The target was a rubrerythrin diiron-binding domain-containing protein from Planctomycetota.

Target sequence: MNVTLNAFEVFEIAEQIERNAAKFYRRAAALFNDPDICKLFFRLAEWEMGHEKIFADMKKQIVGANTASMSFRSGETLPDPRVMAGLAIFGIRAEPTEELHGNENQADILRMAVEKEKDSIVFYNGLKDFLSHAADEDQIDRIIAEEMRHIRLLGESLSQNIKIKEPKK

Starting minibinder sequence: AAYERIFREKYKDVRRMKREALDEALERLEASDDDDDDAAEAAAKAYASAHRHEFKELFDLYRALVRQQQ

This is the structural model for those sequences.
Amino acid sequence: MNVTLNAFEVFEIAEQIERNAAKFYRRAAALFNDPDICKLFFRLAEWEMGHEKIFADMKKQIVGANTASMSFRSGETLPDPRVMAGLAIFGIRAEPTEELHGNENQADILRMAVEKEKDSIVFYNGLKDFLSHAADEDQIDRIIAEEMRHIRLLGESLSQNIKIKEPKK
Amino acid sequence: AAYERIFREKYKDVRRMKREALDEALERLEASDDDDDDAAEAAAKAYASAHRHEFKELFDLYRALVRQQQ
């Protein structure tokens, strides 16, 4: 049967979410002098870039399979990728510089990061509704598990932040 | 337009409910002292299997609203 264009849109949205997450973490890393926090944020940015590549590859596989379906499906109006990416990032801003002003303390940034990771998990689990192959769903589940580990690392850093001094300005 | 606002409002409610379930799953994972990636994958699958199909309804609504405006 036809592979739906919704799977292509799913991966475009996810790819954009991960790109924005990586940008957020890189900017967060630039706000602090504490080398342990900077290292954590750079590691998180690298992991989110890895997820972006996974989604990009999954999207490319759909394009090869969907050529005829895309032509047929254009008349049925699929969700606009840019609108969907904007909706997907309501907890992760499209412009991370609008969220980070430079005067946030470490606890604030860590709490923002935890909320963004949680929102990503909720959204990714919802996107599975549009997938038809178990292998694709399994890949999403693996990414969700990695996001849960990110939350664990961030939570550990938050617990230690009771002892951490104010961030640089 | 209006359809984006309706979608955001409805998604916000679904998000809140799913966040509560996610917090429970994360608390169970935190209580585990396994460093094993398999424990995180099991927690992700348990959470994922409990909360399906609500987003398809939301996105189908969005597609219907966009189609009406074309």

Every structure and binding effect described here was inferred by computation, not measured.

Trial 1 introduced R8Q, L22Y, D36Y and A48M into the binder. R8 had rested on target L87 and L22 on target K118 and I121, while A48 only grazed the target and D36 had no lasting contact. The combination was predicted to weaken binding greatly and was dropped. No reliable binding position emerged, leaving the new contacts unknown. Tyrosine may have fitted the leucine's space poorly, but any of the changes could have contributed.

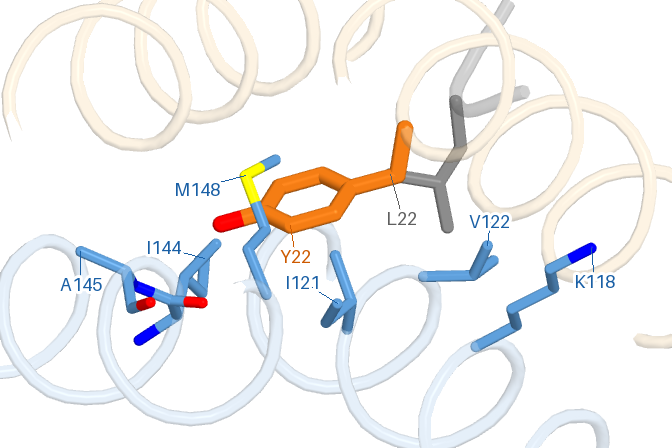
L22Y overlaid on the earlier pose, with the old side chain in gray, the new one in orange, and target residues including K118, I121 and M148 in blue. Throughout, dashed lines are the polar contacts of just the one model drawn; the text goes by what most predictions agree on, which may be fewer bonds.

Trial 2 made Y11F in the binder's first helix, where the tyrosine had brushed target V122 and F123. The change was predicted to be tolerated, without a gain, and was not kept. F11 sat against target A88 and F123, suggesting that the ring suited this nonpolar patch and the hydroxyl was dispensable.

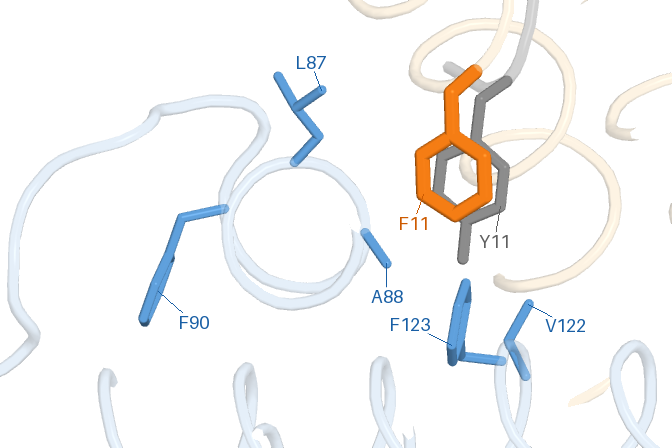
Y11F beside target L87, A88, F90, V122 and F123.

Trial 3 combined E4Q, R8M, K18R and L22A, all in the first helix. On the target, E4 had skimmed V83 and L87, R8 had met L87, K18 had lain on V122, and L22 on K118 and I121. The modelled interaction got weaker, so the starting design stayed. The variant could not be placed with confidence. Alanine probably gave up some of the leucine's packing, though its effect was not isolated.

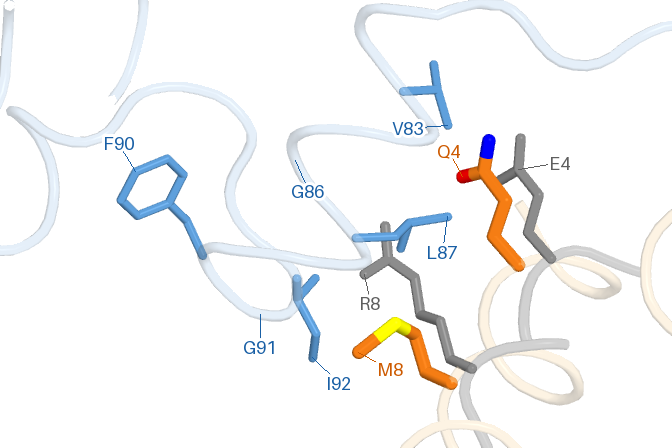
R8M and E4Q near target V83, L87 and F90.

In trial 4 the changes were D23T, E30F, D35S and Y62E. Binder D23 had formed a salt bridge with target K118, and Y62, in the third helix, had leaned on target M84. E30 had only approached target R152, and D35 had no regular partner. This set was predicted to be damaging and was discarded. Its binding position was uncertain, but losing a charge pair and placing a carboxylate beside methionine were plausible costs.

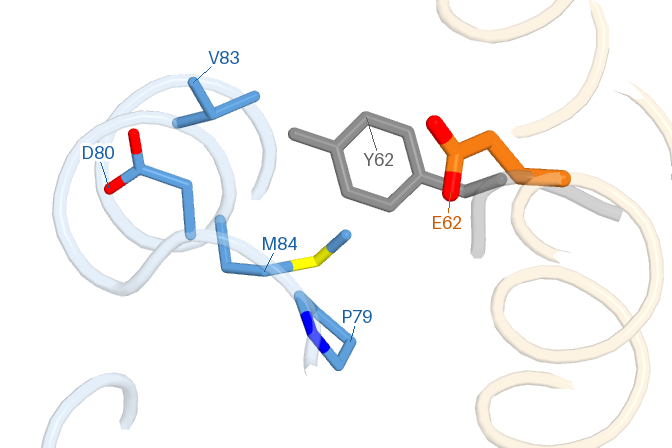
Y62E overlaid on the earlier pose, with target P79, D80, V83 and M84.

Trial 5 reversed a charge in the third helix with R67E, where the arginine had made glancing contact with target E76. Predicted binding was essentially unchanged, and the starting design remained the best design so far. E67 found no stable partner, which suggested that this position lay too far out for its charge to matter much.

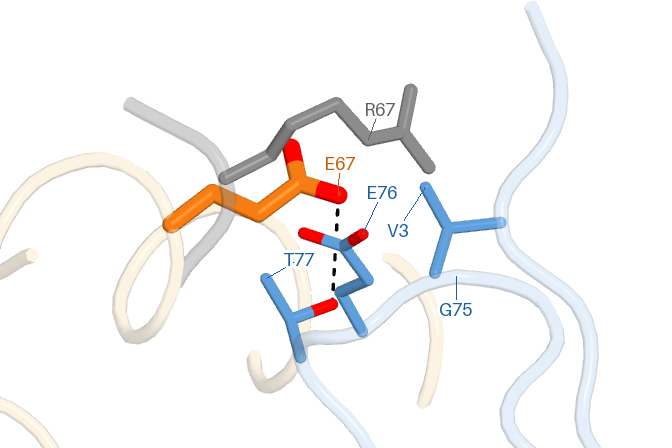
R67E near target V3, G75, E76 and T77.

Trial 6 brought together L22M, L26R, A48D and Q70R. Binder L22 had touched target K118 and I121, and L26 had nestled against target K118, M148 and I151. A48 had grazed target N125, K128 and D141, while Q70 had hydrogen-bonded to target T77. The modelled interaction got much weaker, and nothing was retained. With no dependable structure, the cause stayed open, although arginine among nonpolar side chains and aspartate near target D141 both looked unfavorable.

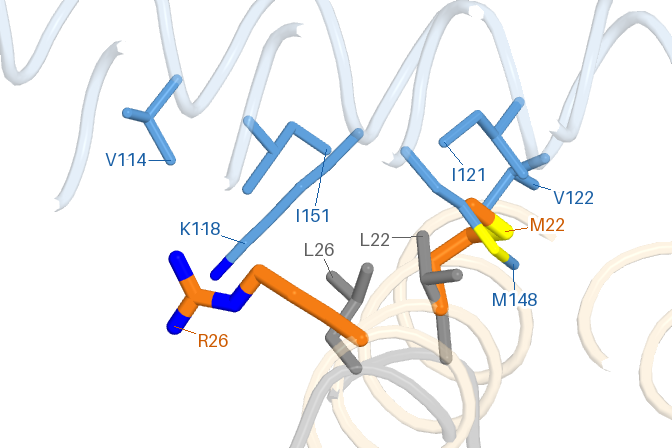
L22M and L26R overlaid on the earlier pose, with target K118, I121, M148 and I151.

Trial 7 tested E54Q in the third helix, where the glutamate had lightly touched target D129. It was predicted to be neutral and was not adopted. Q54 made a backbone hydrogen bond to target D129. Elsewhere, binder R63 reached target L5 and binder K56 lost its packing against D129, so gains and losses may have balanced.

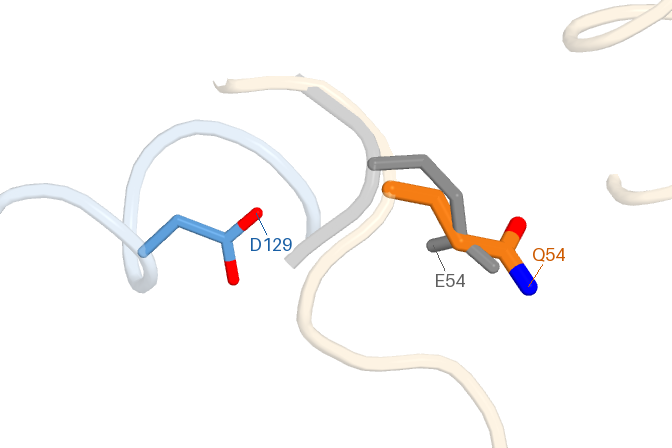
E54Q beside target D129.

Trial 8 comprised K18Q, D23P, D33E and E41D. Binder K18 had rested on target V122, D23 had paired with target K118, D33 had skirted target R152, and E41 had met target A145. Together they were predicted to weaken binding and were set aside. No trustworthy placement was found. Proline was a reasonable suspect, since it removes the charge and lacks the backbone NH that a helix uses, but it was not tested alone here.

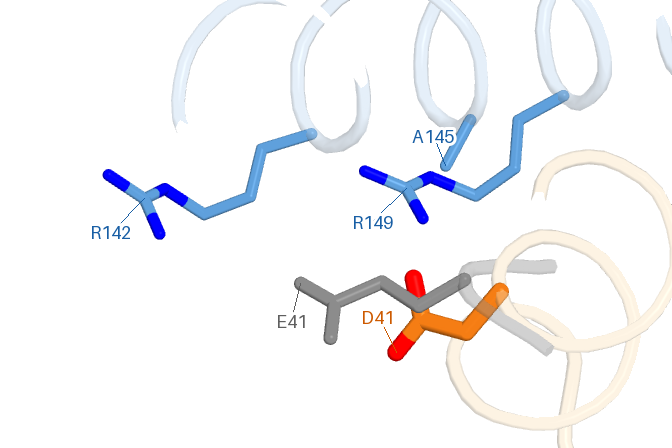
E41D near target R142, A145 and R149.

Trial 9 made R19V in the first helix. The arginine had formed salt bridges with target E115 and D119 and lain against target V122 and the similarly charged K118. The modelled interaction held about level, and R19 stayed. V19 only brushed target V122, while binder R63 gained contact with target L5. Relief of repulsion from K118 may have offset the lost salt bridges.

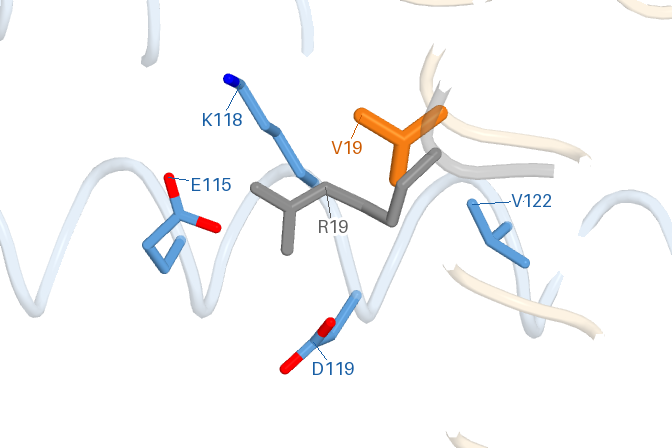
R19V with target E115, K118, D119 and V122.

Trial 10, R15A, replaced a neighboring arginine that had packed against target D119 and formed a salt bridge with it. The change was predicted to be tolerated but was not carried forward. A15 scarcely reached target V122, and binder K56 lost its packing on target D129 and F130. These contacts did not explain why the loss cost so little.

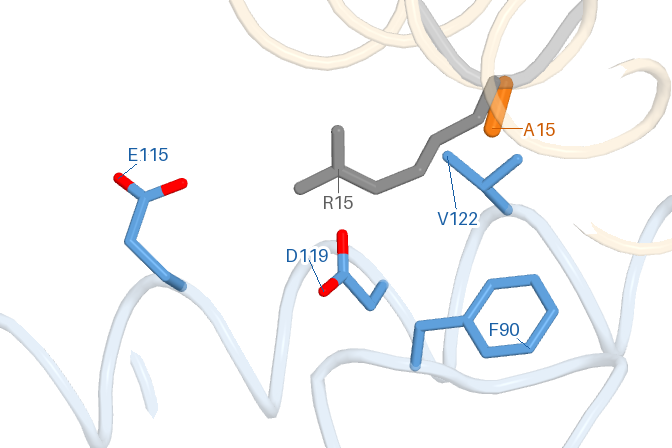
R15A with target F90, E115, D119 and V122.

Trial 11 placed E4N near the start of the first helix, where the glutamate had skimmed target V83 and L87. This was predicted to strengthen binding, and the variant became the best design so far. N4 settled against target L87, although binder K56 lost packing on target D129. A shorter, uncharged side chain probably sat more comfortably beside this nonpolar surface.

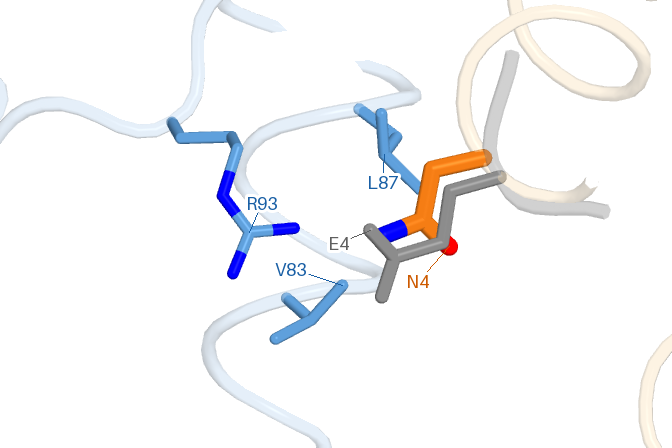
E4N near target V83, L87 and R93.

Trial 12 added Y47L in the second helix, where the tyrosine had contacted target I121 and N125. The modelled interaction got stronger, so Y47L joined E4N. L47 still touched target N125. Binder A44 gained packing on target D141 and binder K45 regained its salt bridge with target D138, while binder A40 left target R149. The smaller side chain may have let the helix seat itself better.

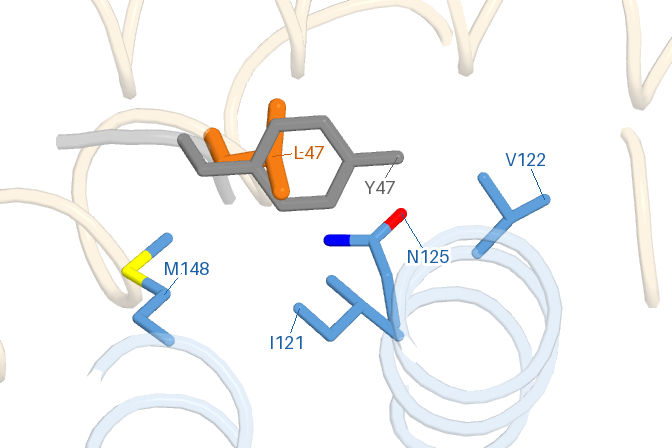
Y47L among target I121, V122, N125 and M148.

Trial 13 applied F7Y, K18A, E54D and F55L to that design. Binder F7 had rested on target L87, and K18 had touched target V122 and hydrogen-bonded to target N125. E54 had grazed target D129, while F55 had lain across target F123, G126 and D129, with a backbone hydrogen bond to the last. The set was predicted to be damaging and was dropped. Y7 and D54 had no lasting contacts, A18 kept only V122, and L55 met target V122, N125 and G126. Losing the aromatic contact with F123 may have mattered, among several losses.

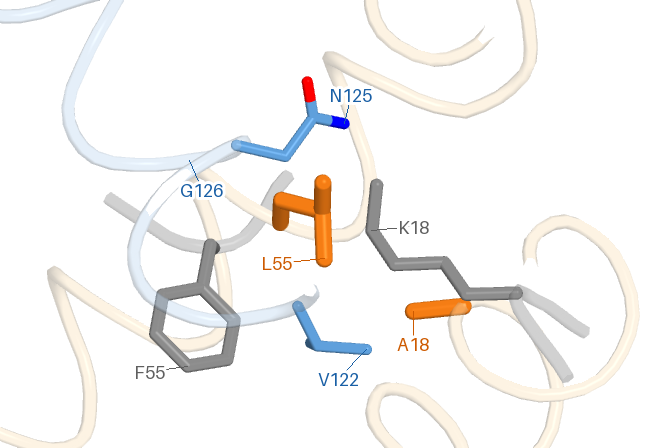
F55L and K18A with target V122, N125 and G126, the old binder overlaid on the new pose.

Trial 14 made E20P within the first helix, at a position with no regular target contact. It was predicted to weaken binding, and E20 stayed. P20 did not engage the target either, yet binder Y11 lost target F123, and binder R15 and K18 lost target V122, while new contacts appeared elsewhere. Proline probably distorted the helix that presented these side chains.

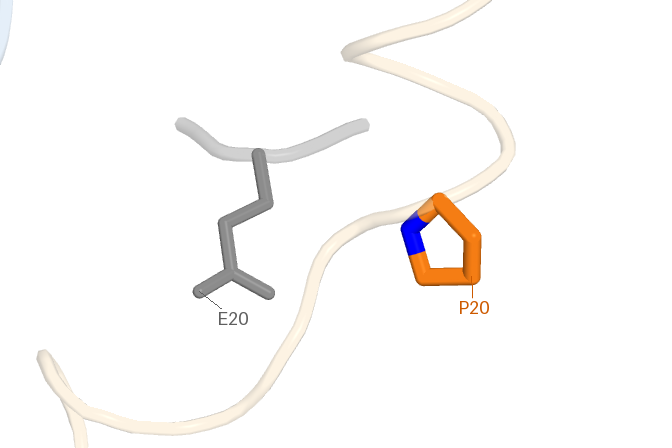
E20P, with the old binder overlaid on the new pose and no target residue close enough to draw.

Trial 15 exchanged basic residues with K12R, where the lysine had just reached target F90. The modelled interaction was about the same, so K12 was retained. R12 made no consistent contact, as expected of a position at the margin of the interface.

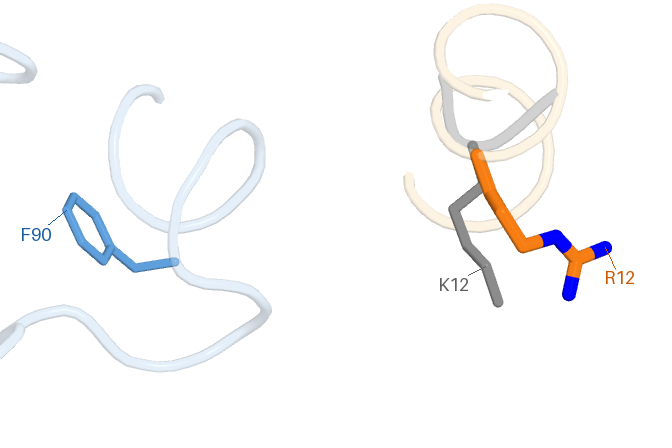
K12R near target F90.

Trial 16 tested R15T. In the best design so far, R15 had lain against target F90, D119 and V122, with a salt bridge to D119. The change was predicted to be damaging and was not kept. T15 held only V122, and binder F59 lost target I13. The missing salt bridge could not be the whole explanation, because alanine had been tolerated earlier. The arginine may have mattered more in this design, where it packed more widely, or the β-branched threonine may have suited the helix less than alanine.

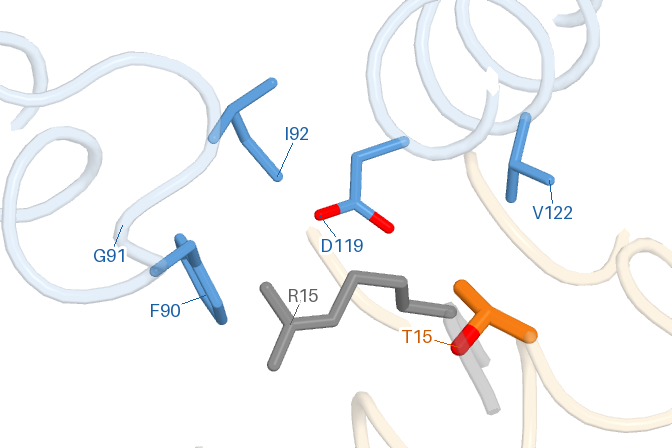
R15T with target F90, G91, I92, D119 and V122.

Trial 17 combined R8K, K18Y, F55N and R67S. Binder R8 and R67 had no steady partners in this design, K18 had engaged target V122 and N125, and F55 had covered target F123, G126 and D129. The modelled interaction got far weaker, and the set was discarded. Y18 preserved the lysine's contacts, and K8 and S67 stayed free, but N55 only skimmed the surface. The binder shifted, its F7, Y11 and R15 losing target L87, F123 and V122, respectively. As in trial 13, removing the F55 ring was a likely but unisolated cause.

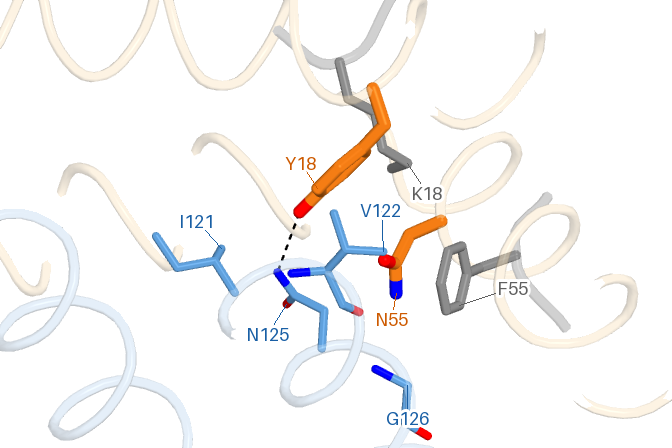
F55N and K18Y with target I121, V122, N125 and G126, the old binder overlaid on the new pose.

In trial 18 the changes were R52H, F59W, D60Q and R67Y. Binder loop residue R52 had formed salt bridges with target D129 and E137 and hydrogen-bonded to the backbone of target K128. F59 had sat among target L5, V10, I13, F123 and F130, whereas D60 and R67 had little or no contact. The combination was predicted to weaken binding and was not adopted. H52 merely brushed D129, and W59 lay against target L5, M84, A88 and F123. Q60 remained marginal, and Y67 met target E76. Tryptophan may have been too large for the phenylalanine's pocket, though the lost salt bridges offered another explanation.

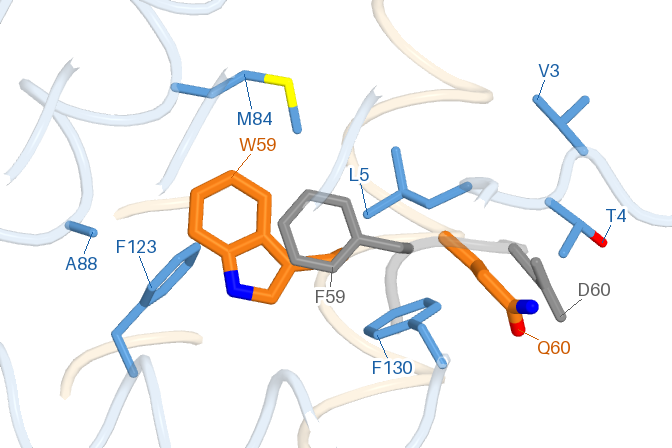
F59W and D60Q with target T4, L5, M84, A88, F123 and F130.

Trial 19 introduced V14Y, A40S, A48G and H51S. Binder A40 had touched target A145 and A48 had grazed target N125, while V14 and H51 had no lasting contacts. The set was predicted to be advantageous and was kept. Y14 reached target V122, S40 stayed on A145, and G48 and S51 made little or no contact. Binder F55 gained target L127 and F130 and binder Y62 gained target L78, although binder H53 lost a backbone hydrogen bond to target D129. The added ring or an adjusted loop may have improved packing, but no single change could be credited.

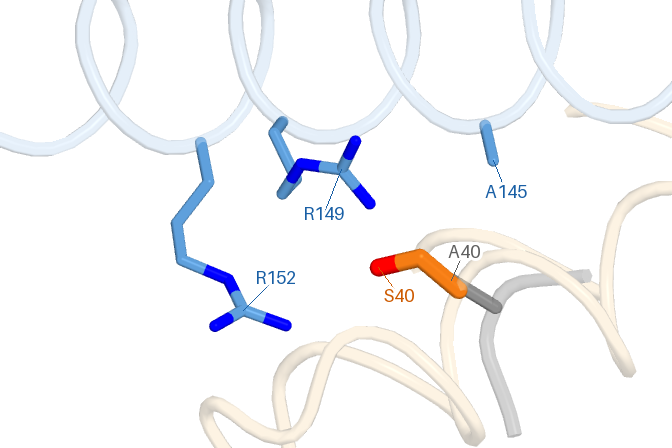
A40S near target A145, R149 and R152.

The best design overall carried E4N, V14Y, A40S, Y47L, A48G and H51S. It was predicted to bind far more strongly than the starting design, with a confidently modelled interface.

Final sequence: AAYNRIFREKYKDYRRMKREALDEALERLEASDDDDDDASEAAAKALGSASRHEFKELFDLYRALVRQQQ

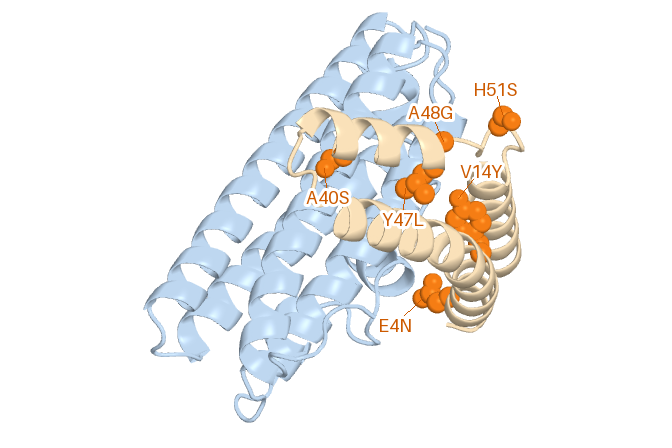
The whole final complex, with the target in pale blue, the binder in pale orange and the side chains that differ from the start as orange spheres.

The predictions favored a binder that laid aromatic rings on the target's nonpolar surfaces: F55 against target F123, G126, L127 and F130, F59 among target V10, I13, L78, M84 and F123, and Y62 on target L78, P79 and M84. Binder leucines 22, 26, 29 and 47 covered the patch formed by target K118, I121 and M148. Around these, binder R15 paired with target D119, D23 with target K118, and K45 with target D138 and D141. Single changes supported neutral asparagine at binder position 4 and leucine at 47, whereas Y14 on target V122 was favored only as part of a group.

The predictions tolerated the substitutions tried at binder positions 11, 12 and 19, as well as E54Q and R67E. They disfavored proline in the first helix and threonine at 15. They also disfavored every set that replaced L22, D23, L26, F55, F59 or Y62, so, although those effects were never isolated, they favored keeping these leucines, this aspartate and these aromatic rings in place.